Antibody substitutions at a DUF1653 protein surface

A tryptophan sat on one strand of the target site, with an arginine two positions along and tyrosines nearby. The target was a DUF1653 domain-containing protein from Faecalibaculum rodentium, and the binder an antibody Fv. Nothing here was made or assayed: structures and outcomes alike were computed.

Target sequence: MSCIGFDTLHIGGQYRHFKGDVYTVIGAANDVDDMNSPLVVYMDASGILWARRLSDFMSEVDREKYPDADQDTRFKYIGERVEAV

Starting heavy and light chains: VH: QVHLVQSGSELKKPGASVKVSCKASGYTSNYQGFKWVRQAPGQGLEWMGWINRLIGLPAYAQGFTGRFVFSLDTSVDTAFLEISSLKTEDTGIYYCATVDLSNVPKGGHSGSDGEVWGRGTLVTVSS VL: QSVLTQPPSASGTPGQSVNISCSGSSSYVLGTSVYWYQQLPGTAPKLLIYRNKERPSGVPDRFSGSKSDTSASLAISGLRSEDEADYYCATFDYRQSVWLFGGGTKLTVL

Structure prediction before any mutation:
Amino acid sequence: MSCIGFDTLHIGGQYRHFKGDVYTVIGAANDVDDMNSPLVVYMDASGILWARRLSDFMSEVDREKYPDADQDTRFKYIGERVEAV
Amino acid sequence: QVHLVQSGSELKKPGASVKVSCKASGYTSNYQGFKWVRQAPGQGLEWMGWINRLIGLPAYAQGFTGRFVFSLDTSVDTAFLEISSLKTEDTGIYYCATVDLSNVPKGGHSGSDGEVWGRGTLVTVSS
Amino acid sequence: QSVLTQPPSASGTPGQSVNISCSGSSSYVLGTSVYWYQQLPGTAPKLLIYRNKERPSGVPDRFSGSKSDTSASLAISGLRSEDEADYYCATFDYRQSVWLFGGGTKLTVL
Repeated sequence: MSCIGFDTLHIGGQYRHFKGDVYTVIGAANDVDDMNSPLVVYMDASGILWARRLSDFMSEVDREKYPDADQDTRFKYIGERVEAV
Repeated sequence: QVHLVQSGSELKKPGASVKVSCKASGYTSNYQGFKWVRQAPGQGLEWMGWINRLIGLPAYAQGFTGRFVFSLDTSVDTAFLEISSLKTEDTGIYYCATVDLSNVPKGGHSGSDGEVWGRGTLVTVSS
Repeated sequence: QSVLTQPPSASGTPGQSVNISCSGSSSYVLGTSVYWYQQLPGTAPKLLIYRNKERPSGVPDRFSGSKSDTSASLAISGLRSEDEADYYCATFDYRQSVWLFGGGTKLTVL
């Protein structure tokens, strides 16, 4: 597999950010300027598209900065949407 | 900073169509798309859906998947809401809103701090 | 009828504090963050609180938000006459992929 972490990333999946918002993963891509650090493209509930390093997306919450976070990972997979669009 | 200018009030008969415009003006390089919110007279707010600037993909709330069409013309930074086969229950104020990322902190991934609303367009449907 | 329930009205006198509640019809409805909007008479809604407790630039710190599993609350301290408005809670129903607004609370400042 050429994409690091692709087996654990749920494309189309919904992820709860530790601050409470839910995001939908749209896809992942190689970065032409950093070939060993793929990007995740994800959409917020307002339809805005964001990109983040896959390693960052899959990382744990910084407990020094956020000691009271309700989850250990910055993004927690919570499933797929219930109805088709 | 972006500002939204909506088209003027509309008076229509049932069965007609209406096209409401929402123009982004000011510094427009950072708006991310448009959401639409309806408010019937004396009623609360109702989310109608959203259209993304980068890919032009609309999403509609349940109940708005038929007669309601969002579009976006990025050459003039203007979003449109078209309502066909108007009914009297379509009467209300139609708001557009966008997110301007100019003031979102580096590393942030919520555009909510940059949310900007138009003043609304009154659409009245009566026979 | 909204899935998010707010009291239809609230009141207070200048200088007092007031809380406006928002409760969901089921636990998954408030499974994401809660947002609050202020709508002054004759104007568009303005985002007041996002992600349960965050304030956009320009919103004074006398507005604060909190959330539990089944409810959320907007607190307004140091009440002023210009706070007289309708207040709406909102949340993203991730199962249906839609935003839900509460029915609104009309705040009167006496």

Numbering runs sequentially along each chain, and binder residues are marked heavy or light. Each mutant was built on and compared with the working design, the best so far.

(1) The first mutant was heavy H109D + light S33A + light F92Y. Heavy H109, in CDR-H3, had nestled among target H17, Y23, W50 and F75 and hydrogen-bonded to Y42 and R52. Light S33 had bonded to target G20 and D21, and light F92 had touched target A45. The mutant ranked better and became the working design. Heavy D109 formed salt bridges with target R52 and R74, light A33 kept the backbone bond to G20, and light Y92 still met A45. Charge pairing may have helped, though no substitution was isolated.

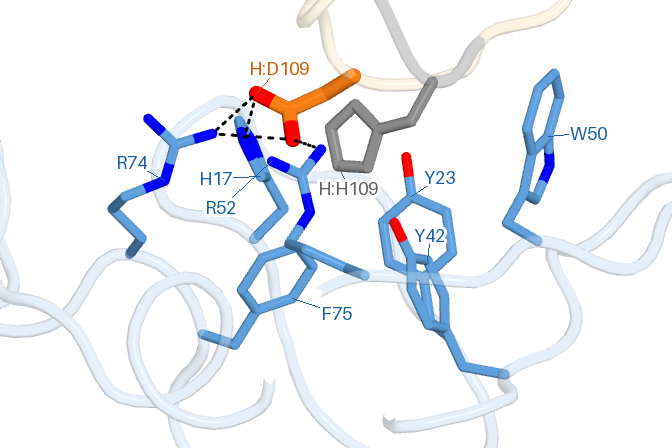
Heavy H109D, with the old side chain gray, the new one orange, and target residues including H17, R52 and R74 blue. Each close-up shows one of several predicted models, with close polar atoms joined by dashes; some don't hold up in repeat predictions, and the text doesn't count them.

(2) In heavy V104H + light A33D + light R95K, the original residues had touched target W50, G20 and D21, and V82, respectively. The combination was predicted to weaken binding. Heavy H104 lost W50, while light K95 preserved its contacts. Light D33 paired with target R16 but sat near the negative D21, so repulsion or the lost tryptophan contact could have been responsible.

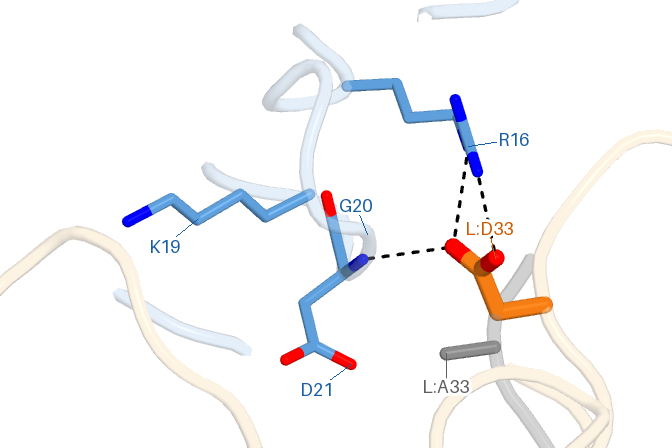
Light A33D beside target R16, K19, G20 and D21.

(3) Heavy D109N + heavy S112M + light S97V replaced the aspartate bridging target R52 and R74, and serines grazing target S46 and R81. The ranking hardly moved, and the working design stayed. Heavy N109 traded its salt bridges for contacts with target Y23 and W50, light V97 leaned on R81, and heavy M112 remained peripheral. Gains may have offset losses.

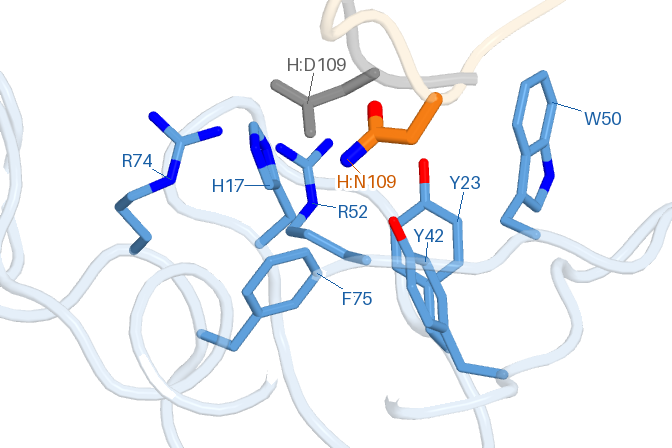
Heavy D109N among target H17, Y23, W50 and R52.

(4) Light A33R changed only the CDR-L1 alanine that lay against target G20 and D21. It came out far behind in the prediction. The arginine bonded to the backbone of target K19 but lost the backbone bond to G20, and heavy D109 lost its bridge to target R52. A long, positive side chain probably fitted poorly here and shifted the wider interface.

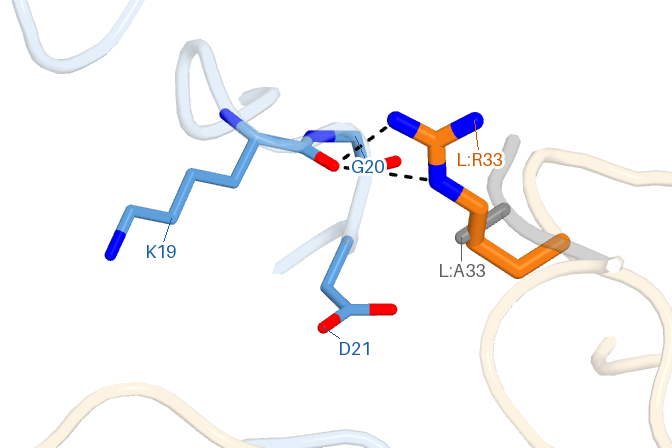
Light A33R near target K19, G20 and D21.

(5) Next came heavy I55E + heavy G108S + heavy D109K. These positions had supplied, in order, contact with target L49, a backbone bond to R52, and bridges to R52 and R74. Predicted binding was about unchanged, and nothing was kept. Heavy E55 and S108 made no lasting contact, and heavy K109 faced both arginines with like charge. Heavy Q32 and L54 newly engaged target L49, but the contacts did not fully explain this tolerance.

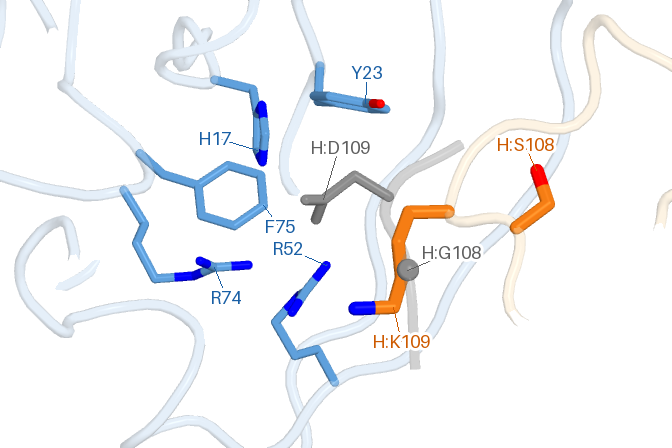
Heavy D109K + heavy G108S near target H17, R52 and R74.

(6) Heavy G111S added a side chain to a CDR-H3 glycine that had only brushed target D21. It was predicted to boost binding and was carried forward. The serine hydrogen-bonded to target D44, heavy D109 moved from target H17 toward Y23, and heavy Q32 and L54 engaged target L49. A small hydroxyl suits a carboxylate partner and probably helped seat the loop.

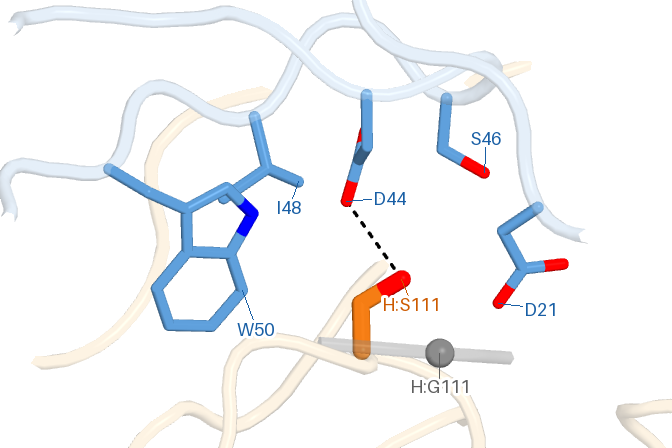
Heavy G111S with target D21, D44, S46, I48 and W50.

(7) Heavy S110G + heavy S111F + light A33R altered a serine skimming target D21, Y23 and W50, the serine bonded to D44, and the alanine against G20. This mutant ranked far worse. Heavy G110 gained a backbone bond to target Y23, but heavy F111 abandoned D44 to lie against D21, and heavy D109 lost target Y42. Light R33, already damaging alone, plausibly explained much of the decline.

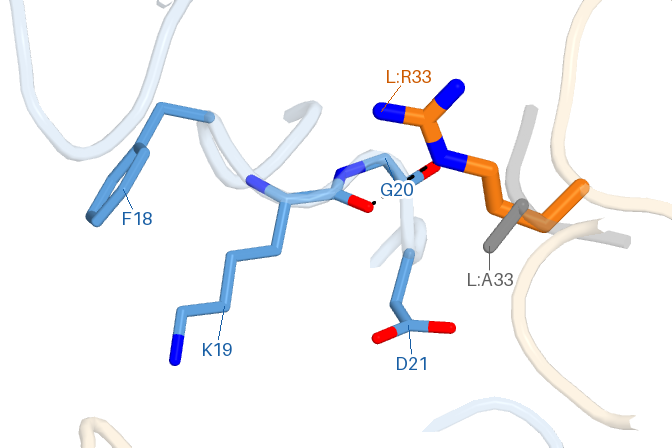
Light A33R with target F18, K19, G20 and D21.

(8) Before heavy D109E + heavy S111Q + light Y94F, heavy D109 had engaged target Y23, Y42, W50 and R52, heavy S111 had bonded to D44, and light Y94 had met Q14, V22 and I78. The substitutions were expected to hurt greatly. Light F94 kept its contacts, but heavy Q111 lost D44. Heavy E109 bridged target R52 and R74 yet left the tyrosines and tryptophan. The longer side chains may have displaced CDR-H3 despite the conserved charge.

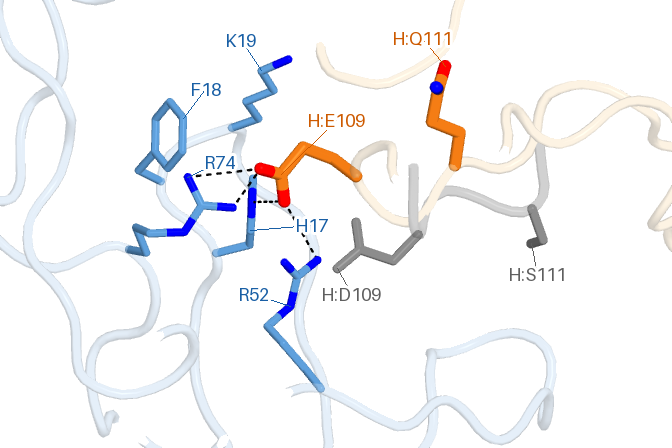
Heavy D109E + heavy S111Q near target H17, R52 and R74, with the old binder laid onto the new pose.

(9) Heavy W50T + heavy D109K + light R51Y replaced a tryptophan covering target M43, S46 and G47, the aspartate paired with R52, and an arginine paired with D21. Binding was predicted to diminish sharply. Heavy T50 scarcely reached S46, heavy K109 approached the positive target R74, and light Y51 bonded to D21 without a salt bridge. Since mutant 5 had tolerated the lysine, the other losses may have mattered more.

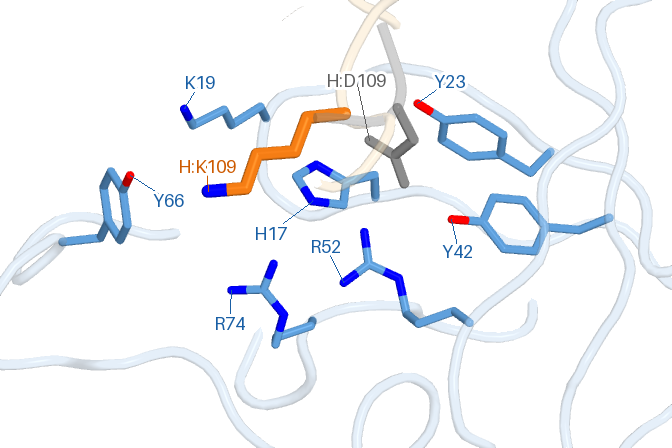
Heavy D109K near target Y23, Y42, R52 and R74.

(10) Heavy G108D changed a glycine at the fringe of target W50. It ranked about level and was not adopted. The aspartate remained just as marginal, which probably explained why its charge made little difference.

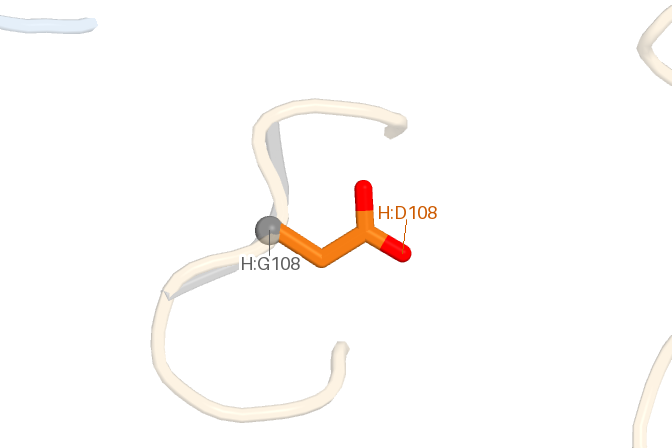
Heavy G108D, with no target residue close enough to be drawn.

(11) In heavy L54Y + heavy V104I + light Y94S, the old side chains had rested on target L49, W50, and V22 and I78, respectively. The prediction showed no clear change, so the working design stood. Heavy Y54 loosened from L49, while heavy I104 retained W50. Light S94 lost I78 but kept V22 and the backbone bond to target Q14, suggesting that the ring was dispensable.

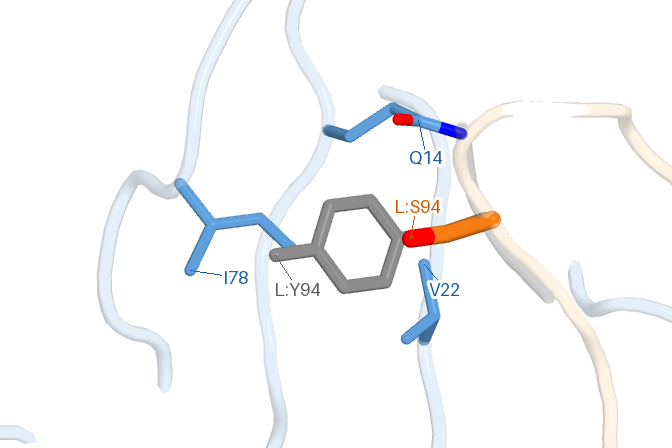
Light Y94S beside target Q14, V22 and I78.

(12) Heavy G108D + light G31D + light Y94E altered glycines bordering target W50 and R16, and the tyrosine over V22 and I78. The mutant came out ahead in the prediction and became the working design. Light E94 kept the tyrosine's contacts and added a salt bridge to target R16, which also bonded to light T32 and the backbone of light D31. With heavy D108 neutral alone and still peripheral, the light-chain acids near R16 were the likelier cause.

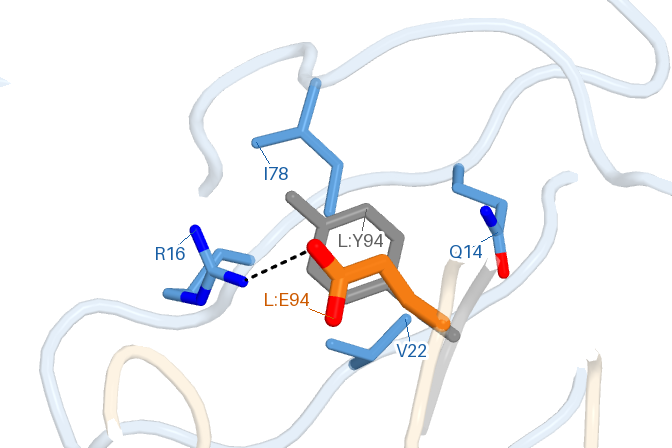
Light Y94E with target Q14, R16, V22 and I78.

(13) Heavy D109N, by itself, removed the charge from the residue that bridged target R52 and lay against Y23, Y42 and W50. It ranked worse. The asparagine still hydrogen-bonded to Y23, Y42 and R52 but lost the salt bridge and the close fit among the rings. Aspartate seemed preferable in this seating of the loop, although mutants 3 and 5 had tolerated its loss alongside other changes.

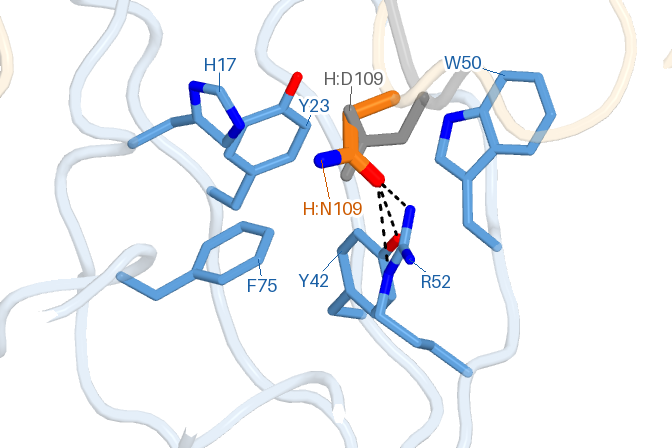
Heavy D109N among target Y23, Y42, W50 and R52.

(14) Heavy Q32F + heavy N52T + light R95V replaced a glutamine touching target I48 and bonded to the L49 backbone, an asparagine bonded to the G47 backbone, and an arginine grazing V82. The set was predicted to weaken binding greatly. Heavy T52 kept its bond and light V95 stayed marginal, but heavy F32 disengaged. A phenyl ring cannot replace an amide's hydrogen bond, making heavy Q32F the leading suspect.

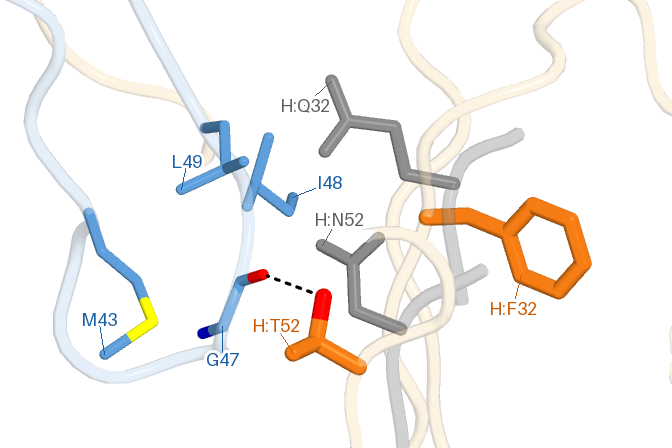
Heavy Q32F + heavy N52T near target M43, G47, I48 and L49.

(15) Heavy Q32V + heavy W50L + light R51D changed the same glutamine, the tryptophan over target M43, S46 and G47, and the arginine paired with D21. It ranked far worse. The complex could not be modelled reliably, so its contacts were unknown. Losing an amide and a broad ring, while placing an acid near D21, could each have contributed.

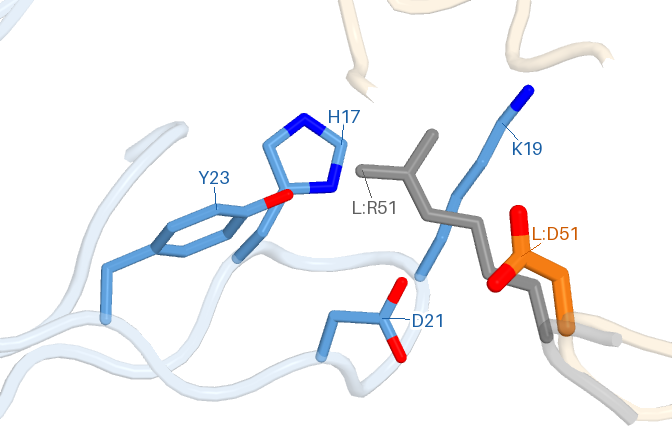
Light R51D with target H17, K19, D21 and Y23.

The best design was mutant 12, which ranked far better than the start and had a confidently predicted interface. It carried heavy G108D + H109D + G111S and light G31D + S33A + F92Y + Y94E.

Final sequences: VH: QVHLVQSGSELKKPGASVKVSCKASGYTSNYQGFKWVRQAPGQGLEWMGWINRLIGLPAYAQGFTGRFVFSLDTSVDTAFLEISSLKTEDTGIYYCATVDLSNVPKGDDSSSDGEVWGRGTLVTVSS VL: QSVLTQPPSASGTPGQSVNISCSGSSSYVLDTAVYWYQQLPGTAPKLLIYRNKERPSGVPDRFSGSKSDTSASLAISGLRSEDEADYYCATYDERQSVWLFGGGTKLTVL

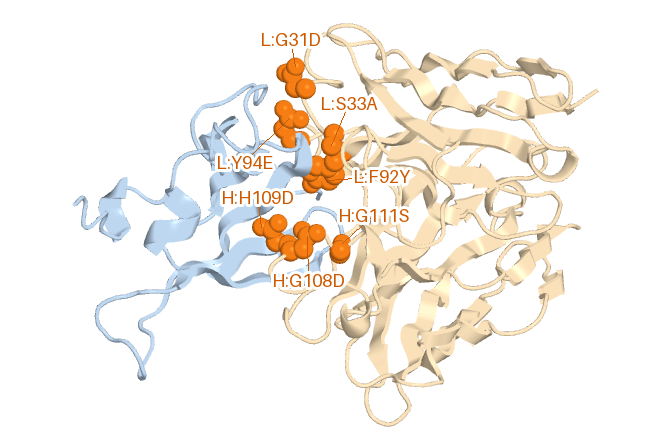
The final complex, with the target pale blue, the binder pale orange, and side chains differing from the start as orange spheres.

For this target, the predictions favored short CDR-H3 side chains: aspartate at heavy 109, against target R52 and its aromatic neighbors, and serine at heavy 111, bonding to target D44. On the light chain they favored acids near target R16, with glutamate at light 94 making the salt bridge, and a small neutral residue at light 33 beside target G20.

They also favored retaining heavy Q32 at target I48 and L49, heavy W50 over target M43, S46 and G47, and light R51 at target D21, although these were only changed in combinations. Heavy 108 tolerated substitution. The clearest thing to avoid was arginine at light 33; bulky residues at heavy 111 and glutamate at heavy 109 also appeared only in mutants predicted to bind much more weakly.